# Fitting an antibody to an alpha-amylase, swap by swap

The starting design is an antibody Fv that rests its heavy CDR-H3 and light CDR-L1 and CDR-L2 against strands and loops of an Actinomycetes alpha-amylase.

Target, possibly a single domain of the enzyme: MAGEYTLAASAPAFRPAALPVTVQAARETRQDVELAGGAVLRGTVRAGGGRPVEDARVTLLDAAGNVVDTLTTGGDGTFRFVDLSSGEYTVIAAGYPPVATVLQVAGGGRTERDLQLGHED

Starting design: VH: EVQLVQSGAEVKKPGESLKISCKGSGYTFTDYLIGWVRQMPGKGLEWMGDIRPDDSDITYSEKFKVQVTISADKSISTAYLQWSSLKASDTAMYYCARIVAGKKLRLFGYFDYWGQGTLVTVSS VL: DIVMTQTPLSLSVTPGQPASISCRSSQSSLNPFGVILPHWYLQKPGQSPQLLIYKTILRASGVPDRFSGSGSGTDFTLKISRVEAEDVGVYYCSQDSNNEFTFGQGTKVEIK

Co-folded model of the target and the binder:
Amino acid sequence: MAGEYTLAASAPAFRPAALPVTVQAARETRQDVELAGGAVLRGTVRAGGGRPVEDARVTLLDAAGNVVDTLTTGGDGTFRFVDLSSGEYTVIAAGYPPVATVLQVAGGGRTERDLQLGHED
Amino acid sequence: EVQLVQSGAEVKKPGESLKISCKGSGYTFTDYLIGWVRQMPGKGLEWMGDIRPDDSDITYSEKFKVQVTISADKSISTAYLQWSSLKASDTAMYYCARIVAGKKLRLFGYFDYWGQGTLVTVSS
Amino acid sequence: DIVMTQTPLSLSVTPGQPASISCRSSQSSLNPFGVILPHWYLQKPGQSPQLLIYKTILRASGVPDRFSGSGSGTDFTLKISRVEAEDVGVYYCSQDSNNEFTFGQGTKVEIK
Repeated sequence: MAGEYTLAASAPAFRPAALPVTVQAARETRQDVELAGGAVLRGTVRAGGGRPVEDARVTLLDAAGNVVDTLTTGGDGTFRFVDLSSGEYTVIAAGYPPVATVLQVAGGGRTERDLQLGHED
Repeated sequence: EVQLVQSGAEVKKPGESLKISCKGSGYTFTDYLIGWVRQMPGKGLEWMGDIRPDDSDITYSEKFKVQVTISADKSISTAYLQWSSLKASDTAMYYCARIVAGKKLRLFGYFDYWGQGTLVTVSS
Repeated sequence: DIVMTQTPLSLSVTPGQPASISCRSSQSSLNPFGVILPHWYLQKPGQSPQLLIYKTILRASGVPDRFSGSGSGTDFTLKISRVEAEDVGVYYCSQDSNNEFTFGQGTKVEIK
């Protein structure tokens, strides 16, 4: 049917989007809709001298101080948190001494921010 | 705009009871802790305790645990600090403040908005 | 109990000059992570305290960029790059650990 329509799209873990579209008679109309996905935060836990730390416990807190997630670094000392809302976060790596970093995660799409935690000499 | 409005100054005698109030506005009252902070004349700041209005979960400083009662009425967005029997040493300025802290673990809490203070004077 | 010790307790500064206030904790935090992220408050004369810096480095809304926080472990610093007349007051650091908030004893900043 020719005419004007509103195209609405939604998906789990994405913000809904809506935009106008005009449909022509007897023709296919294509309209792409971009949905904003969760952000990704990644980084590396390093010891003195810069060596990656395997099996380090890494905890992610939101701006209010709630625990969002906890994981353990892999053999390369990396950590990765996925499906994050935009906002302020605190990342805590267990160790002697433990360390923390406060950072801002940008929203929209897949966002990665490489981050190194741990104490340095 | 976030506001914390405290009840007015009080002049009391030793042994009297007192309940002072702190009314929050401009935010969802049940989303934050409300803390009470004492400042004795010419002295620094002392945390007395706090309350989570949503479930009435109260934490007291050990120093103040038996001295005061903290409560809240979330239906009117108001927190209270109460003495059953005032002493002259209770003479101080009392602030309420909104606390941002984690719900399950109380981590890295800070006082982001403060009331104007309630001066309590206890003298015979 | 974690004691927060501020130095100096009093500071007299010529306008336009920098100021630095130290806050030291008596021990590592007792929270499950062993990390302290202290906060800083300013109490101007005759006023309520106000949040200045939170989580060691973040400026509260409306706080000028001449204020900055730093530090890790047990040693933390508040810096004012150029002191102005409106910066007069008492500065407090604070932390929370084991469901207890503690304040430093305060640092009085004056203009000379």

Numbering is sequential along each chain. Heavy G102 and K103 use their backbones to hydrogen bond with target loop residues A64 and N66. Heavy L107 and F108, with light F33 and V35, cover a largely nonpolar patch around target L61, I92 and P98. Light Y54, K55 and L58 surround target E88.

Every structure and verdict here comes from computed predictions, with no affinity measured.

## 1. Light K55D

Light K55 forms a salt bridge with target E88 and hydrogen bonds to the backbone of target A63. What does reversing its charge do?

Prediction: The swap is severely damaging, and the start remains the running best. No reliable binding pose emerges, probably because aspartate loses both interactions and repels E88.

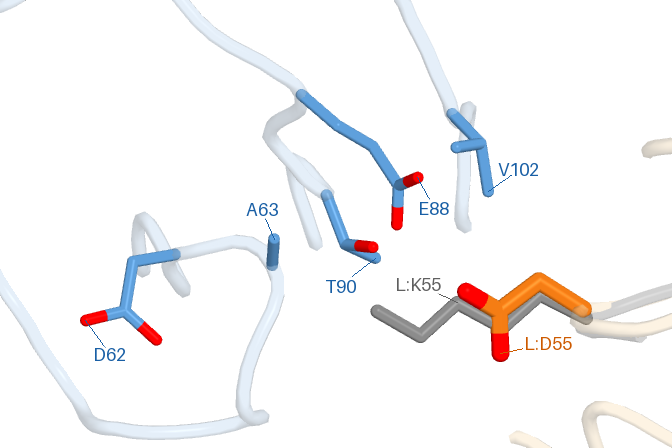
Light K55D laid onto the earlier pose near target A63 and E88, with the old side chain gray, the new one orange and target residues blue. In every panel, a dashed line is a polar contact in that particular model; a bond that most other predictions lack is treated as absent in the text.

## 2. Heavy L107V

Heavy L107 lies against target L61. How does the shorter valine compare?

Prediction: The swap is tolerated but is not kept. Valine still reaches L61, while heavy F108 shifts from target L61 and I92 to A64 and G65, and light K55 trades its hydrogen bond to target A63 for one to T90. These changes may offset each other.

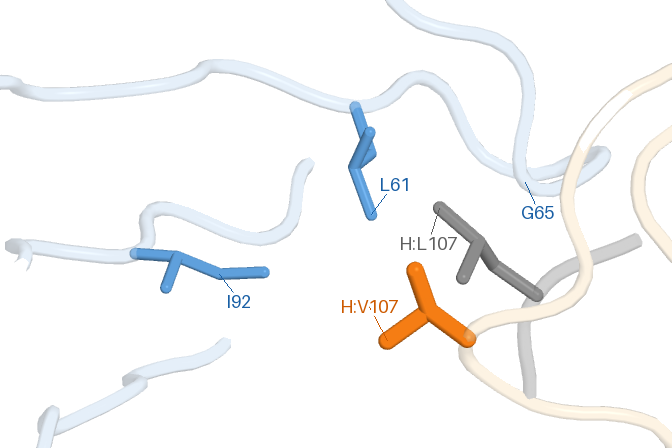
Heavy L107V with target L61, G65 and I92.

## 3. Light I57S

Light I57 only grazes target V102. What happens with a small polar residue here?

Prediction: The variant scores level with the running best, which stands. Serine makes no lasting contact, suggesting that isoleucine contributes little.

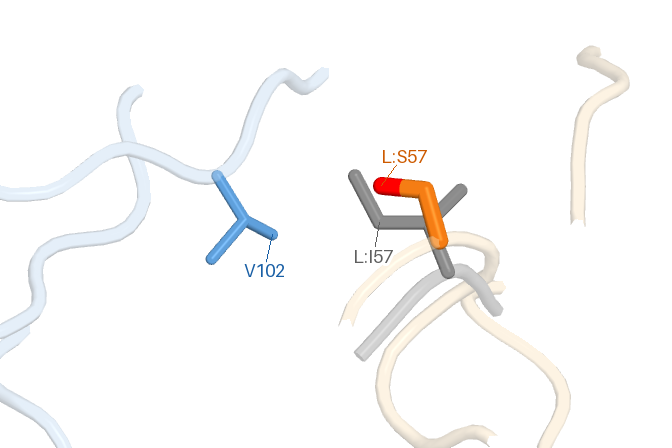
Light I57S beside target V102.

## 4. Heavy L107F + light Y54R + light D96L

Heavy L107 contacts target L61, light Y54 leans on and hydrogen bonds to target E88, and light D96 has no stable target partner. How do these swaps fare together?

Prediction: They are neutral overall, and none is carried forward. Light R54 makes a salt bridge with E88, heavy F107 leaves L61 and merely brushes target A64 and G65, and light L96 stays unengaged. Lost packing may cancel the benefit of the charge pair.

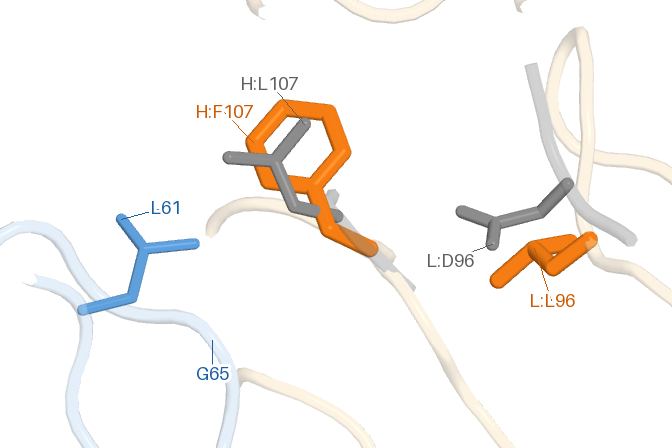
Heavy L107F and light D96L with target L61 and G65.

## 5. Heavy L107F + heavy G109S + light V35I

Heavy L107 meets target L61, heavy G109 has no regular contact, and light V35 sits on target I92, P98 and A100. What does enlarging all three do?

Prediction: The combination is advantageous and becomes the running best. Heavy F107 now spans target L61 and V67, light I35 covers target P98, V99 and A100, and heavy S109 finds no steady partner. Fuller nonpolar packing is a plausible cause, though no single swap can take the credit.

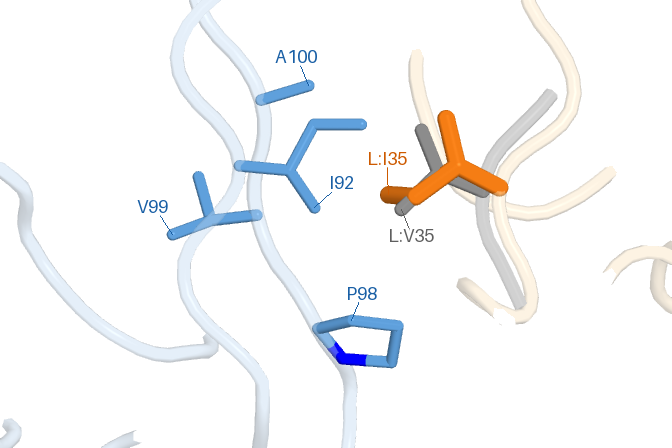
Light V35I with target I92, P98, V99 and A100.

## 6. Heavy A101V + light L37V + light K55V + light L58I

Heavy A101 skims target A64, and light L37 skims target T90. Light K55 bonds with target A63 and E88, while light L58 rests on E88 and V102. How do beta-branched side chains suit these sites?

Prediction: The variant scores far below the running best and is dropped. It finds no dependable pose. Losing the lysine's salt bridge is a likely contributor, as in step 1, but the other swaps may matter too.

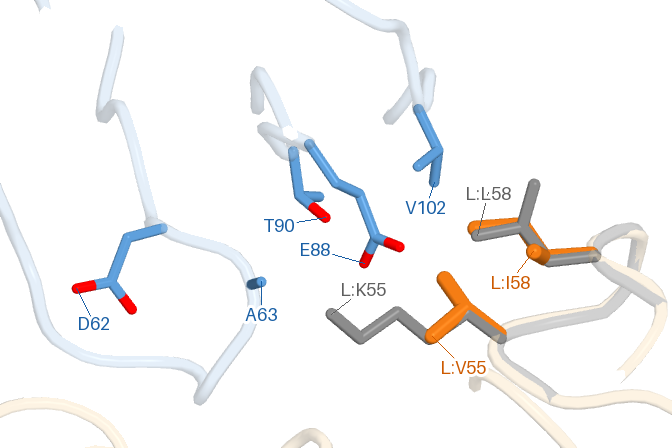
Light K55V and L58I overlaid on the earlier pose near target A63, E88 and V102.

## 7. Heavy Y32H + heavy A101T + light F33D + light I35F

Heavy Y32 lacks a stable contact, and heavy A101 grazes target A64. Light F33 covers target T59, L61 and I92, and light I35 covers P98, V99 and A100. What follows from replacing all four?

Prediction: Modelled binding is greatly impaired, so the running best stands. The pose is uncertain. Aspartate may place a charge on the nonpolar patch, and phenylalanine may crowd light position 35.

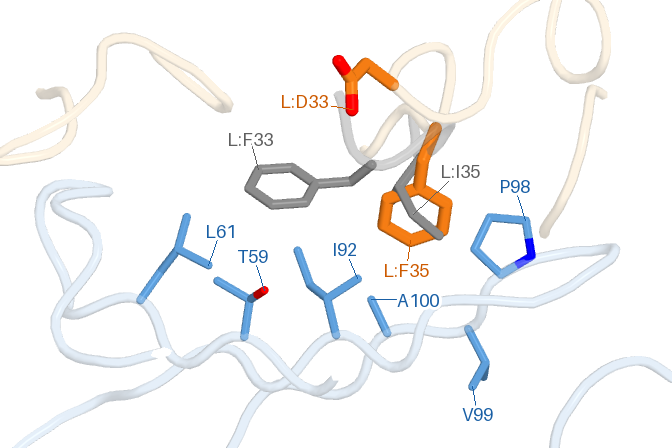
Light I35F and F33D laid onto the earlier pose near target L61, I92 and P98.

## 8. Heavy V100W + heavy L105G + light I35D + light Y54W

Heavy V100 presses on target A64, and heavy L105 brushes target G65. Light I35 lies along target P98 to A100, while light Y54 touches and hydrogen bonds to target E88. How does the interface respond?

Prediction: The set is highly damaging and is discarded. No convincing pose forms. Possible causes include a buried charge at light position 35 and the bulk of the tryptophans.

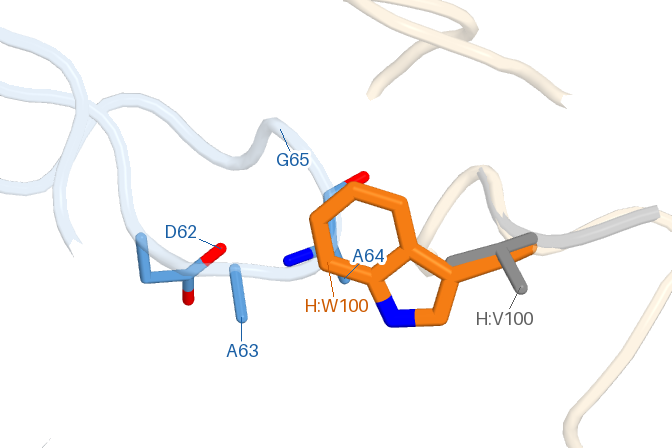
Heavy V100W overlaid on the earlier pose beside target D62 to G65.

## 9. Light G34Y

Light G34 just reaches target P98. What does adding an aromatic ring do?

Prediction: The swap scores below the running best and is not kept. Tyrosine does settle against P98, so the contacts do not explain the loss. Perhaps the loop relies on glycine's backbone freedom.

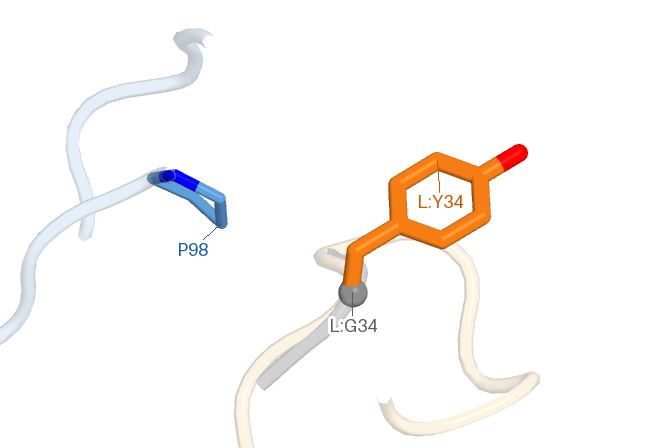
Light G34Y beside target P98.

## 10. Heavy D54E

Heavy D54, in CDR-H2, has no persistent target contact. Does a longer acidic side chain matter?

Prediction: The swap is tolerated, leaving the running best unchanged. Glutamate keeps the charge and also stays unengaged, which probably explains the tie.

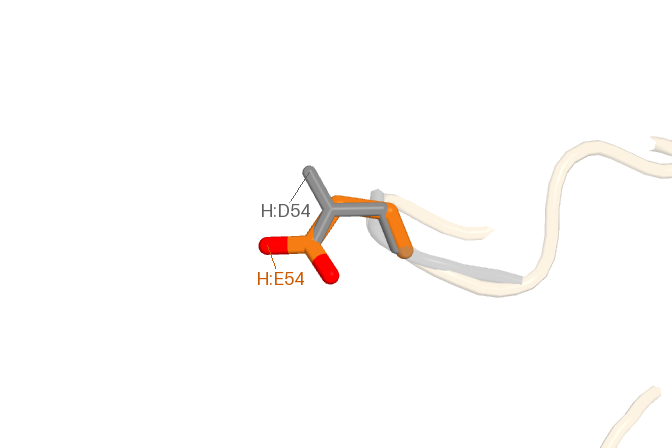
Heavy D54E, with no target residue close enough to draw.

## 11. Heavy L105K

Heavy L105 makes only glancing contact with target G65. How does a positive charge fare here?

Prediction: Computed binding improves, and this variant becomes the running best. Lysine also only grazes G65, so the contacts offer no explanation. It may suit an exposed position better, or be drawn to the target's net negative charge.

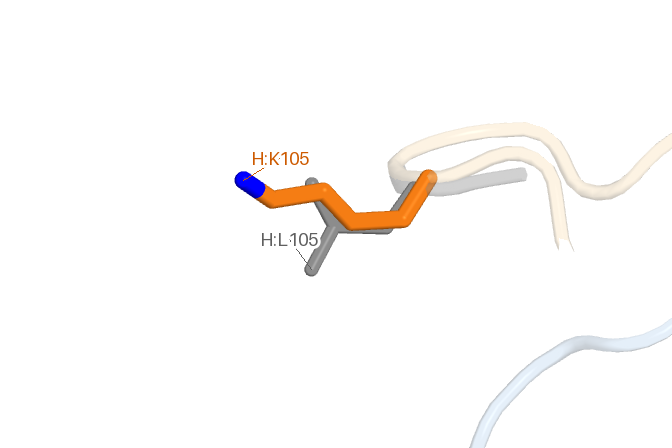
Heavy L105K, with no target residue within drawing range.

## 12. Light G34A + light I35V + light Y54H

Light G34 skims target P98, light I35 spans P98 to A100, and light Y54 hydrogen bonds to target E88. What is the joint effect of these swaps?

Prediction: The trio is damaging and is left behind. Light A34 still skims P98 and light H54 keeps the hydrogen bond, but light V35 holds only P98. Reduced packing may be responsible, as may the loss of glycine.

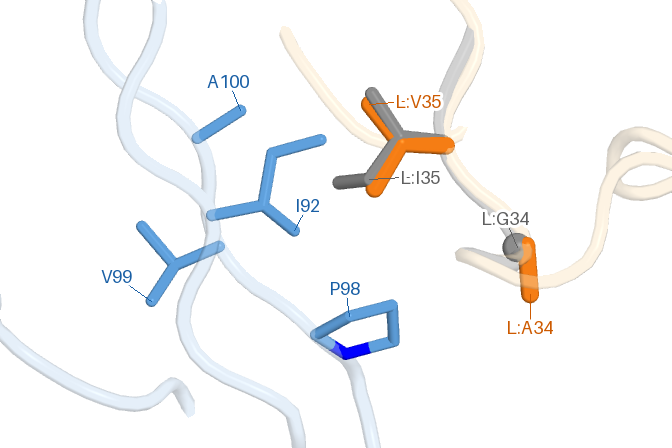
Light I35V and G34A with target I92, P98, V99 and A100.

## 13. Heavy A101R + light I35L + light Y54A + light L58N

Heavy A101 brushes target A64, and light I35 covers target P98 to A100. Light Y54 bonds to target E88, and light L58 lies against E88 and V102. Where does this combination land?

Prediction: It scores far below the running best and is set aside. With no trustworthy pose the cause is unclear, though stripping two partners from E88 is a reasonable suspect.

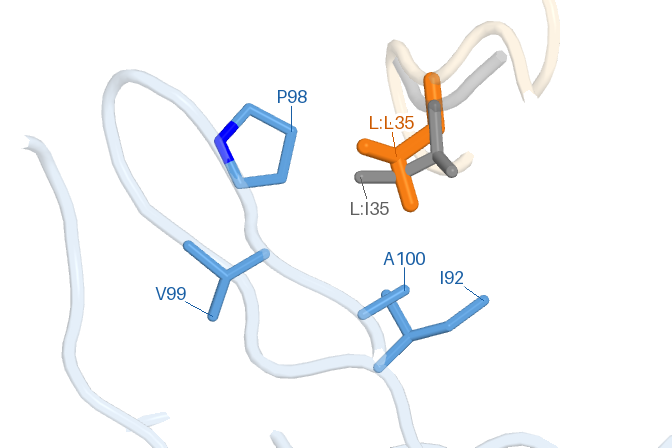
Light I35L laid onto the earlier pose near target I92, P98, V99 and A100.

## 14. Light L30P + light P32I + light Y54R + light D96L

Light Y54 hydrogen bonds to target E88, whereas light L30, P32 and D96 have no consistent target contact. What do these swaps bring?

Prediction: The variant scores above the running best and replaces it. Light R54 forms a salt bridge with E88, the other new residues remain unengaged, and light I35 gains target I92. The salt bridge may help, and the proline changes may reshape CDR-L1. Light Y54R + D96L also appear in the neutral step 4, so their share is uncertain.

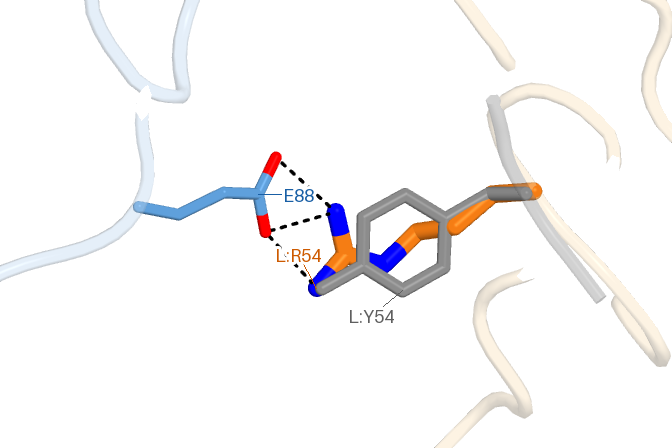
Light Y54R beside target E88.

## The final design

The overall best comes from step 14 and carries heavy L105K + L107F + G109S and light L30P + P32I + V35I + Y54R + D96L. It scores far above the start, with moderate confidence in its predicted interface.

Final design: VH: EVQLVQSGAEVKKPGESLKISCKGSGYTFTDYLIGWVRQMPGKGLEWMGDIRPDDSDITYSEKFKVQVTISADKSISTAYLQWSSLKASDTAMYYCARIVAGKKKRFFSYFDYWGQGTLVTVSS VL: DIVMTQTPLSLSVTPGQPASISCRSSQSSPNIFGIILPHWYLQKPGQSPQLLIRKTILRASGVPDRFSGSGSGTDFTLKISRVEAEDVGVYYCSQLSNNEFTFGQGTKVEIK

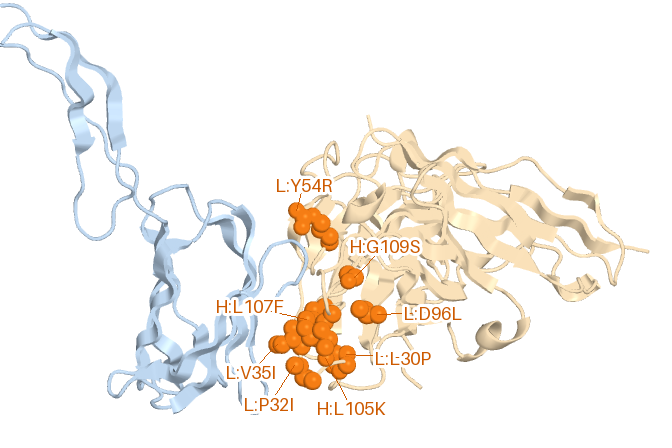
The final complex, with the target pale blue, the binder pale orange and side chains that differ from the start as orange spheres.

## What this target wants

The predictions favor nonpolar cover for target L61, V67, I92 and P98 to A100, supplied by phenylalanines at heavy 107, heavy 108 and light 33 and isoleucine at light 35. Around target E88 they favor positive charge, from light K55 and possibly R54, with light L58 alongside. Heavy V100 and the backbones of heavy G102 and K103 hold the target loop at A64 and N66, and lysine is preferred to leucine at heavy 105.

They argue against replacing light K55, putting acidic residues on the nonpolar patch, or enlarging light G34, although the warning about the patch rests on combined swaps alone.